The target is the halobacterial output domain-containing protein from Natronoarchaeum.

Target sequence, possibly a single domain: MSDGSDDRDTGRRFTFDPDEQPSTVVTEAVAEVRDLEQDELPPLYDAIDGDRLDDVVRSDDPLPAGEPVRVRFRYAGCEITVTSHGAITVSEVDSDDDR

Starting nanobody, numbered sequentially: QVQLVESGGGLVQAGGSLRLSCAVSGRNFRIYLMGWFRQAPGKEREFVAGINWDDGSTYVADSAKGRFTISRDNAKNSVYLQMDSLKPEDTALYYCAATVTTLLGRNGATVSRDYWGQGTQVTVSS

Modelled complex:
Amino acid sequence: MSDGSDDRDTGRRFTFDPDEQPSTVVTEAVAEVRDLEQDELPPLYDAIDGDRLDDVVRSDDPLPAGEPVRVRFRYAGCEITVTSHGAITVSEVDSDDDR
Amino acid sequence: QVQLVESGGGLVQAGGSLRLSCAVSGRNFRIYLMGWFRQAPGKEREFVAGINWDDGSTYVADSAKGRFTISRDNAKNSVYLQMDSLKPEDTALYYCAATVTTLLGRNGATVSRDYWGQGTQVTVSS
């Protein structure tokens, strides 16, 4: 029995490899979470500049303390977190808080 | 852009005291955590003390408990490390570090990352 059926508290987790663009994986992940085709989503650029997201997350500036760079934004009714170590978390937000 | 500016290091005799200071400068930022690490020659960088900016909780490494006190000034975006009863073993390069959230663009997106100072030398002579 998996308790993954109730992931409202932590959201859905996805990853991207070093050769993938985080912005592309974000749109794929959101489409999956929302049960939509990618062409049914609003443009990512309305929420965040995808090239800038990719640059910030994939920077070669290692942090001595070991904490990853973390970008947080809202897109297509979801709250998105992307980290420089390859993690993406997608959580649907309530309709009253959907901004 | 966010920068950390630190000061207060120097040479002191064993049993003496020093006070380190560090300030975050920049625009449109929010401090989440701030604190101090140190690195002695030939050793790995180690945590010394930190403070949670939300509730003011402090954390001090076992090696410094009872001797070092961390404090903050919210208005100046600053953290201080009061070091008392200094020992030669405290000799190290002391780094201020902060986890800071800044805006990424104009649409409410944020980025959170660690920032580090350049370090300030503390030398404790016997």

All structures and effects on binding described here are computed, not measured.

Step 1 is L104I/S112P, both in the binder's CDR3 loop. L104 rests against target R52 and V71, while S112 shares a backbone hydrogen bond with target R70. Predicted affinity decreases sharply, and the binder cannot be placed reliably. Proline has no backbone NH and may disrupt pairing with the target strand, though the isoleucine could also contribute.

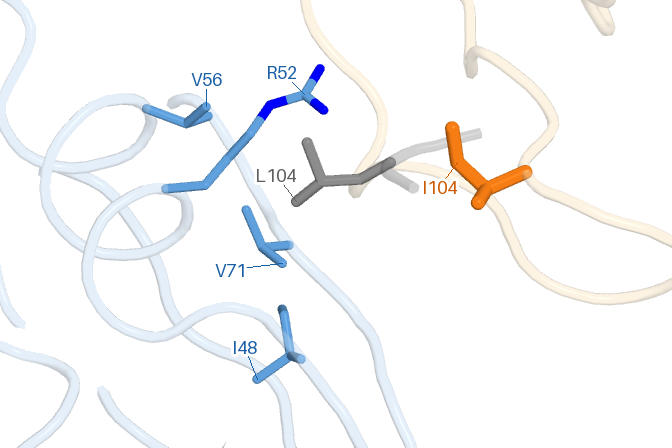
L104I laid onto the earlier pose near target I48, R52, V56 and V71, with the old side chain gray, the new one orange and target residues blue. In every panel, a dashed line is a polar contact in that particular model; a bond that most other predictions lack is treated as absent in the text.

Step 2, V111A/S112G, changes the valine touching target V71 and the serine paired with target R70. The variant comes out far behind in the prediction, with no dependable pose. Less hydrophobic surface and a floppier backbone could both loosen this stretch.

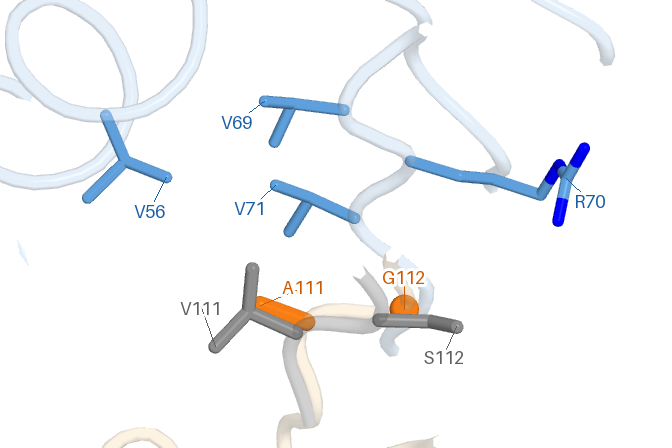
V111A/S112G beside target V56, V69, R70 and V71.

Step 3 makes G105N/G108F, at CDR3 glycines that only graze target R52 and R72, respectively. By the model, binding is much less likely. No clear arrangement emerges, but the loop may need small or flexible residues here.

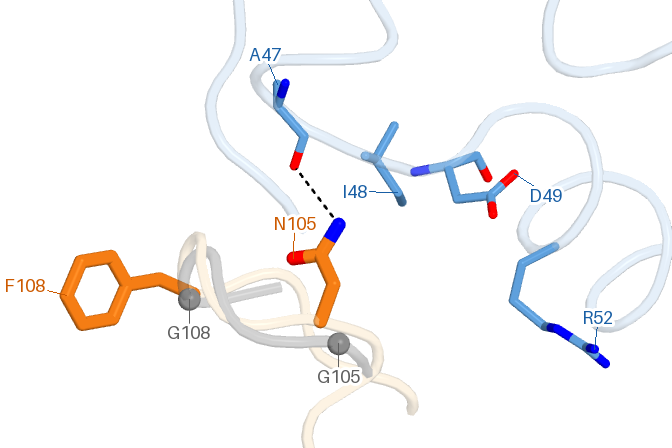
G105N/G108F near target A47, I48, D49 and R52.

In step 4, V111D/S112D puts acids at the positions meeting target V71 and R70. It is far inferior by the score, and its placement is uncertain. A charge against the target's valine is a plausible cost.

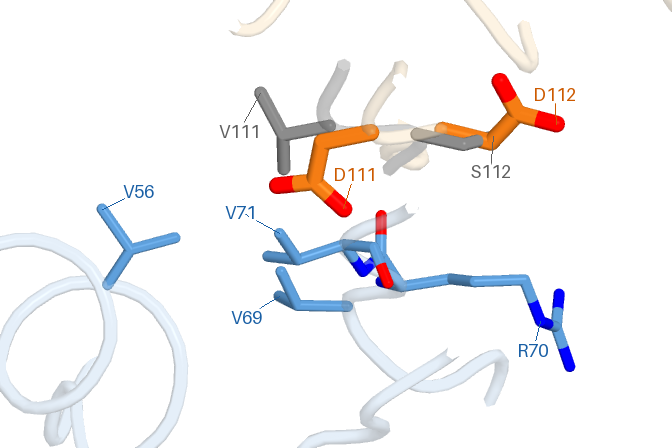
V111D/S112D laid onto the earlier pose, with target V56, V69, R70 and V71.

Step 5 is N107V/T110Y. Binder N107 hydrogen-bonds to the backbone of target D46, and T110 pairs backbone to backbone with target R72. Predicted affinity falls steeply, leaving no trustworthy pose. Valine's side chain cannot hydrogen-bond, and tyrosine may be too bulky.

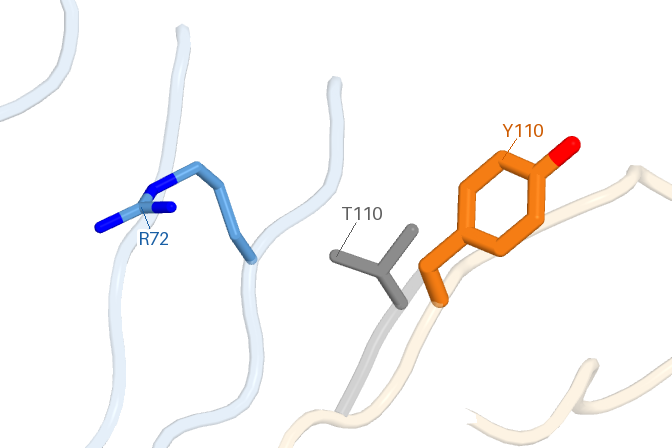
T110Y next to target R72.

Step 6, L104V/S112Y, replaces the leucine on target R52 and V71 and the serine opposite target R70. This design trails far behind in the prediction. Its contacts are unresolved, though valine may be too short to reach the leucine's partners.

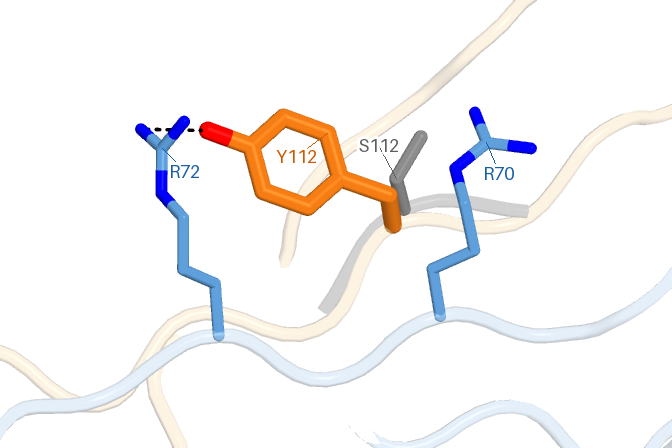
S112Y with target R70 and R72.

Step 7 tries G105L/R113Y, where the glycine brushes target R52 and the arginine lies against target V69. The model finds binding much less likely and settles on no pose. Either bulky replacement could be responsible.

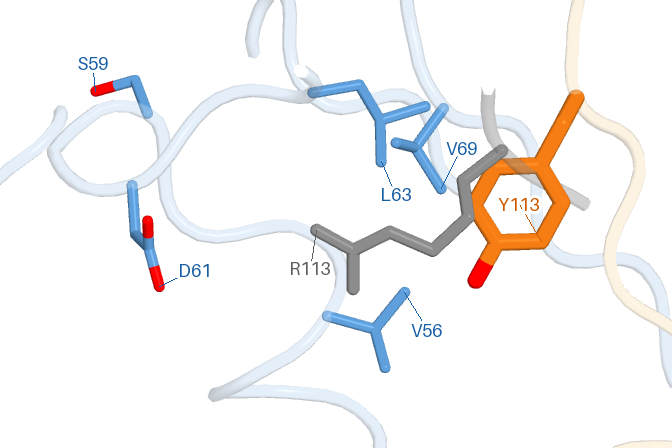
R113Y among target V56, S59, D61, L63 and V69.

Step 8 is T110L alone, at the backbone pairing with target R72. Predicted affinity decreases, and the placement becomes unreliable. Since the bond uses main-chain atoms, threonine may help indirectly, through its preference for an extended strand.

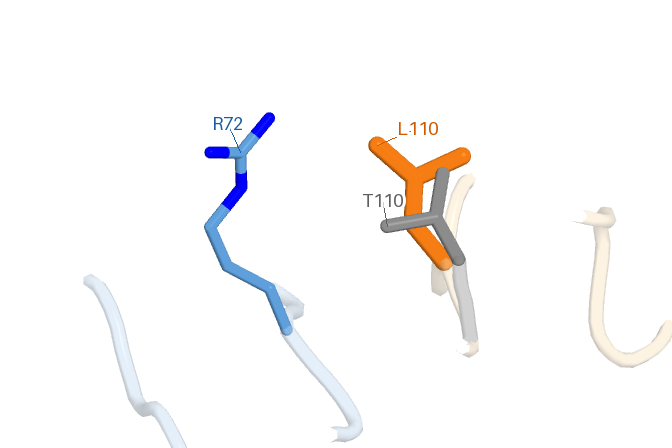
T110L beside target R72.

Step 9, L104G/T110V, removes the side chain touching target R52 and V71 and changes the threonine opposite target R72. By the score it is far inferior, with no well-defined complex. Valine keeps threonine's shape, so the lost leucine is a natural suspect, although the missing hydroxyl may matter too.

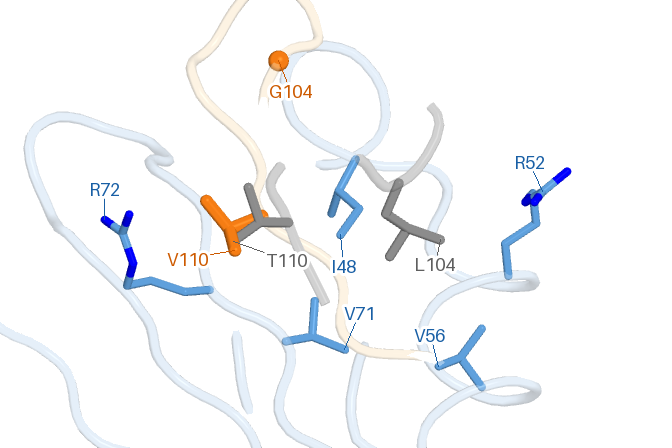
L104G/T110V with target I48, R52, V56, V71 and R72.

Step 10 isolates S112D, at the backbone bond to target R70. It comes out behind in the prediction. That bond survives, and the aspartate adds a salt bridge to target R72. Binder L104 shifts from target V71 to I48, and binder R45 meets target P64. These contacts don't explain the decline, but they show that a new salt bridge guarantees nothing.

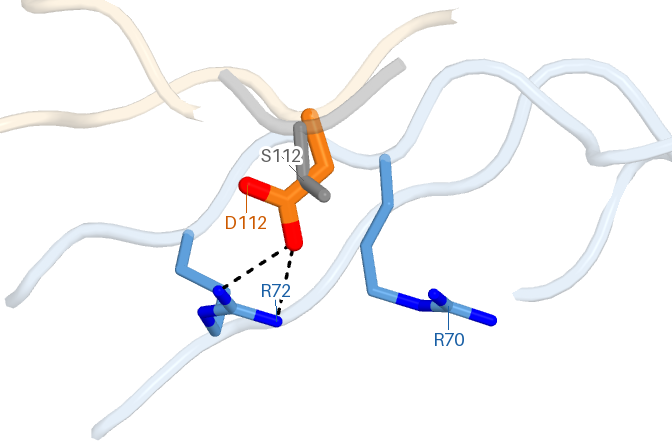
S112D near target R70 and R72.

Step 11 is G108A/T110A, at the glycine skimming target R72 and the threonine paired with it. Predicted affinity decreases greatly, and no reliable pose remains. Even these small replacements may disturb the loop's shape. The starting design is still the running best.

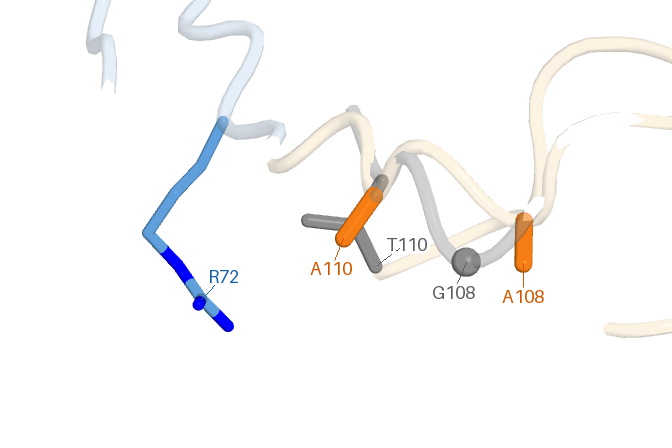
G108A/T110A with target R72.

Step 12, T101I, changes a CDR3 residue with no lasting target contact. The variant is superior by the score and becomes the running best. The isoleucine makes no steady contact either, but binder L104 trades target V71 for I48, which binder A109 now touches too. The benefit is probably indirect, through how the loop sits.

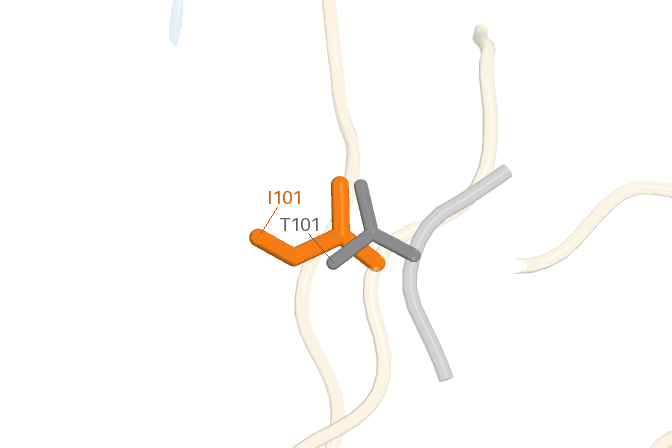
T101I, with no target residue close enough to draw.

Step 13 adds L104F/S112E. In the running best, L104 touches target I48 and R52, and S112 pairs with the backbone of target R70. Predicted affinity increases, so both replacements carry forward. The phenylalanine spans target I48, R52, L53, V56 and V71, apparently filling a largely hydrophobic patch between helix and strand.

The glutamate keeps the backbone pairing and forms salt bridges with target R8 and R70, perhaps helped by a longer reach than aspartate's. Binder Y32 also settles against target R8, while binder A109 and V111 lose contact with target I48 and V56, respectively. Neither replacement can be credited alone.

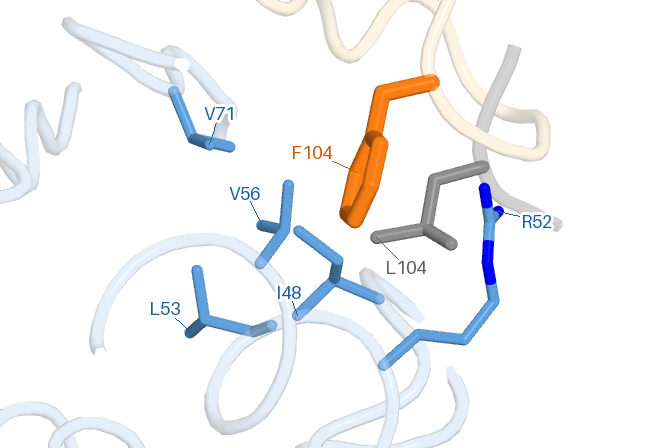
L104F amid target I48, R52, L53, V56 and V71.

Step 14 is L103P/D114W in CDR3. L103 has no stable target contact, and D114 now shares a backbone hydrogen bond with target E67. The pair comes out ahead in the prediction and joins the running best. Tryptophan lies against E67 in place of that bond, and binder W116 also gains contact there. Proline stays off the target but might stiffen the loop, so the gain could reflect shape, packing or both.

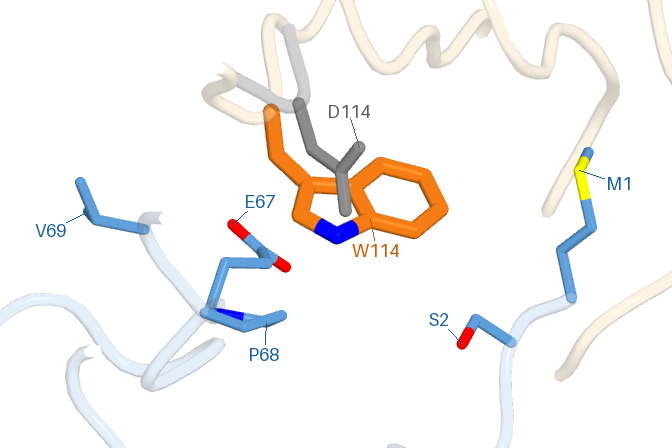
D114W near target M1, S2, E67, P68 and V69.

Step 15, G105W/V111K, alters the glycine grazing target R52 and the valine on target V71. The design is less likely to bind, by the model. Tryptophan reaches target I48, D49 and R52, but lysine sits on target V69 instead of V71, and binder W116 loses a hydrogen bond to target E67. Giving up the valine's hydrophobic fit may outweigh the added surface.

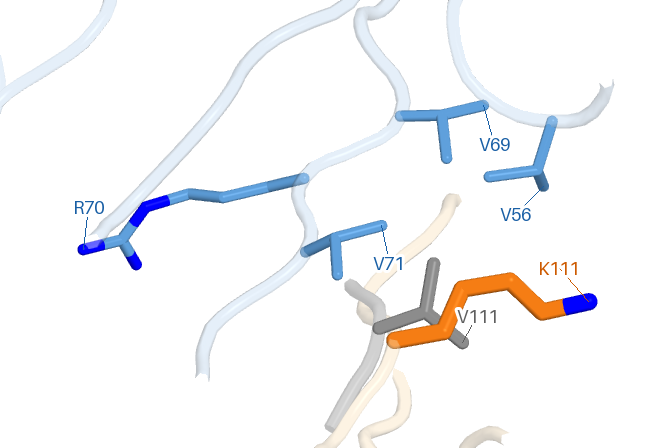
V111K beside target V56, V69, R70 and V71.

Step 16 makes F104H/T110S, changing the ring in the target's hydrophobic patch and the threonine paired with target R72. Predicted affinity drops heavily, without a credible pose. Histidine is probably too polar for the patch, and serine may support the strand less well.

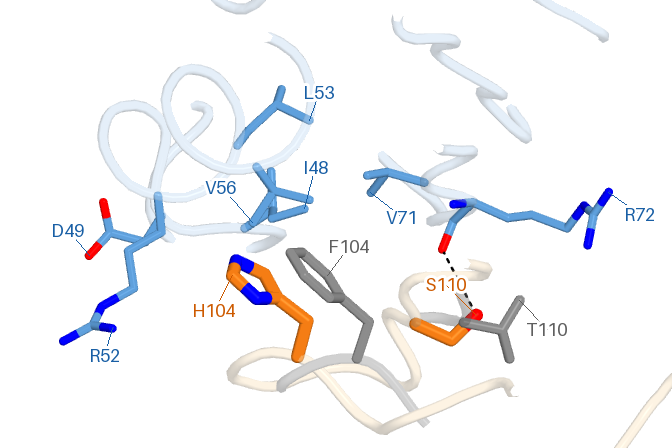
F104H/T110S with target I48, R52, L53, V56, V71 and R72.

Step 17 is Y32A/L33S in CDR1. The tyrosine leans on and hydrogen-bonds to target R8, while the leucine only brushes target M1. The result is inferior by the score. Neither new residue holds a contact, binder E112 loses its salt bridge to R8, and binder W116 leaves target E67. The tyrosine may position R8 for the glutamate.

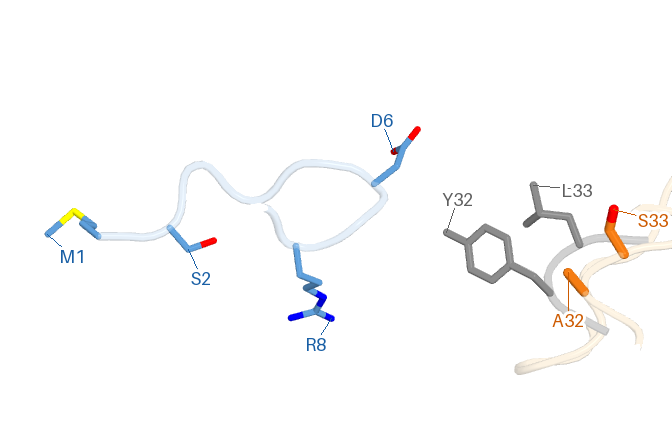
Y32A/L33S near target M1, S2, D6 and R8.

Step 18, G105A/G108P, replaces the glycines lightly touching target R52 and R72. It falls behind in the prediction. Those light contacts persist, but binder N107 loses its hydrogen bonds to the backbone of target D46 and A47, with binder R106 taking over at D46. Binder W116 also loses its bond to target E67. The glycines probably permit the turn that places N107.

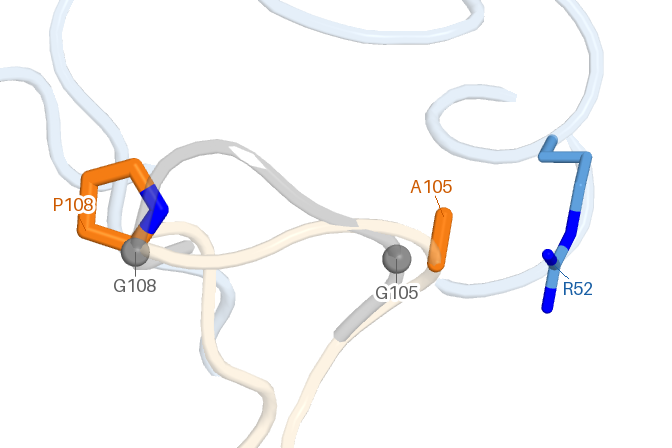
G105A/G108P with target R52.

The best design overall comes from step 14 and carries T101I/L103P/L104F/S112E/D114W. It is far ahead of the start in the prediction, with a confidently modelled interface.

Its sequence: QVQLVESGGGLVQAGGSLRLSCAVSGRNFRIYLMGWFRQAPGKEREFVAGINWDDGSTYVADSAKGRFTISRDNAKNSVYLQMDSLKPEDTALYYCAATVITPFGRNGATVERWYWGQGTQVTVSS

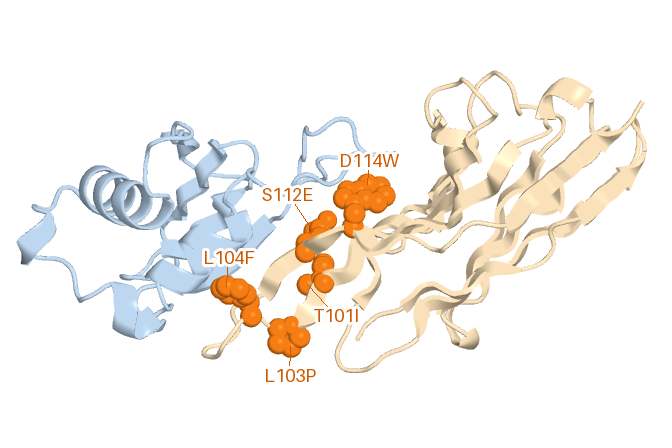
The whole final complex, with the target pale blue, the binder pale orange and side chains that differ from the start as orange spheres.

For this target, the predictions favor a CDR3 that runs along the target strand, with binder T110 and E112 bonded backbone to backbone with target R72 and R70. Binder A109, V111 and R113 support that pairing against target F73, V71 and V69. They also favor a large nonpolar ring at binder position 104 together with a long acidic side chain at 112, which shares target R8 with binder Y32. Binder N107 supplies hydrogen bonds to the target backbone at D46 and A47, while binder W114 and W116 cover target E67. Away from the interface, isoleucine is preferred to threonine at 101, and proline is accepted at 103.

The predictions disfavor variants that shrink binder position 104 or make it polar, put charge at 111, use aspartate at 112, strip Y32, or replace T110 or the glycines at 105 and 108. Most of these warnings come from paired replacements; only T110L and S112D were tested alone.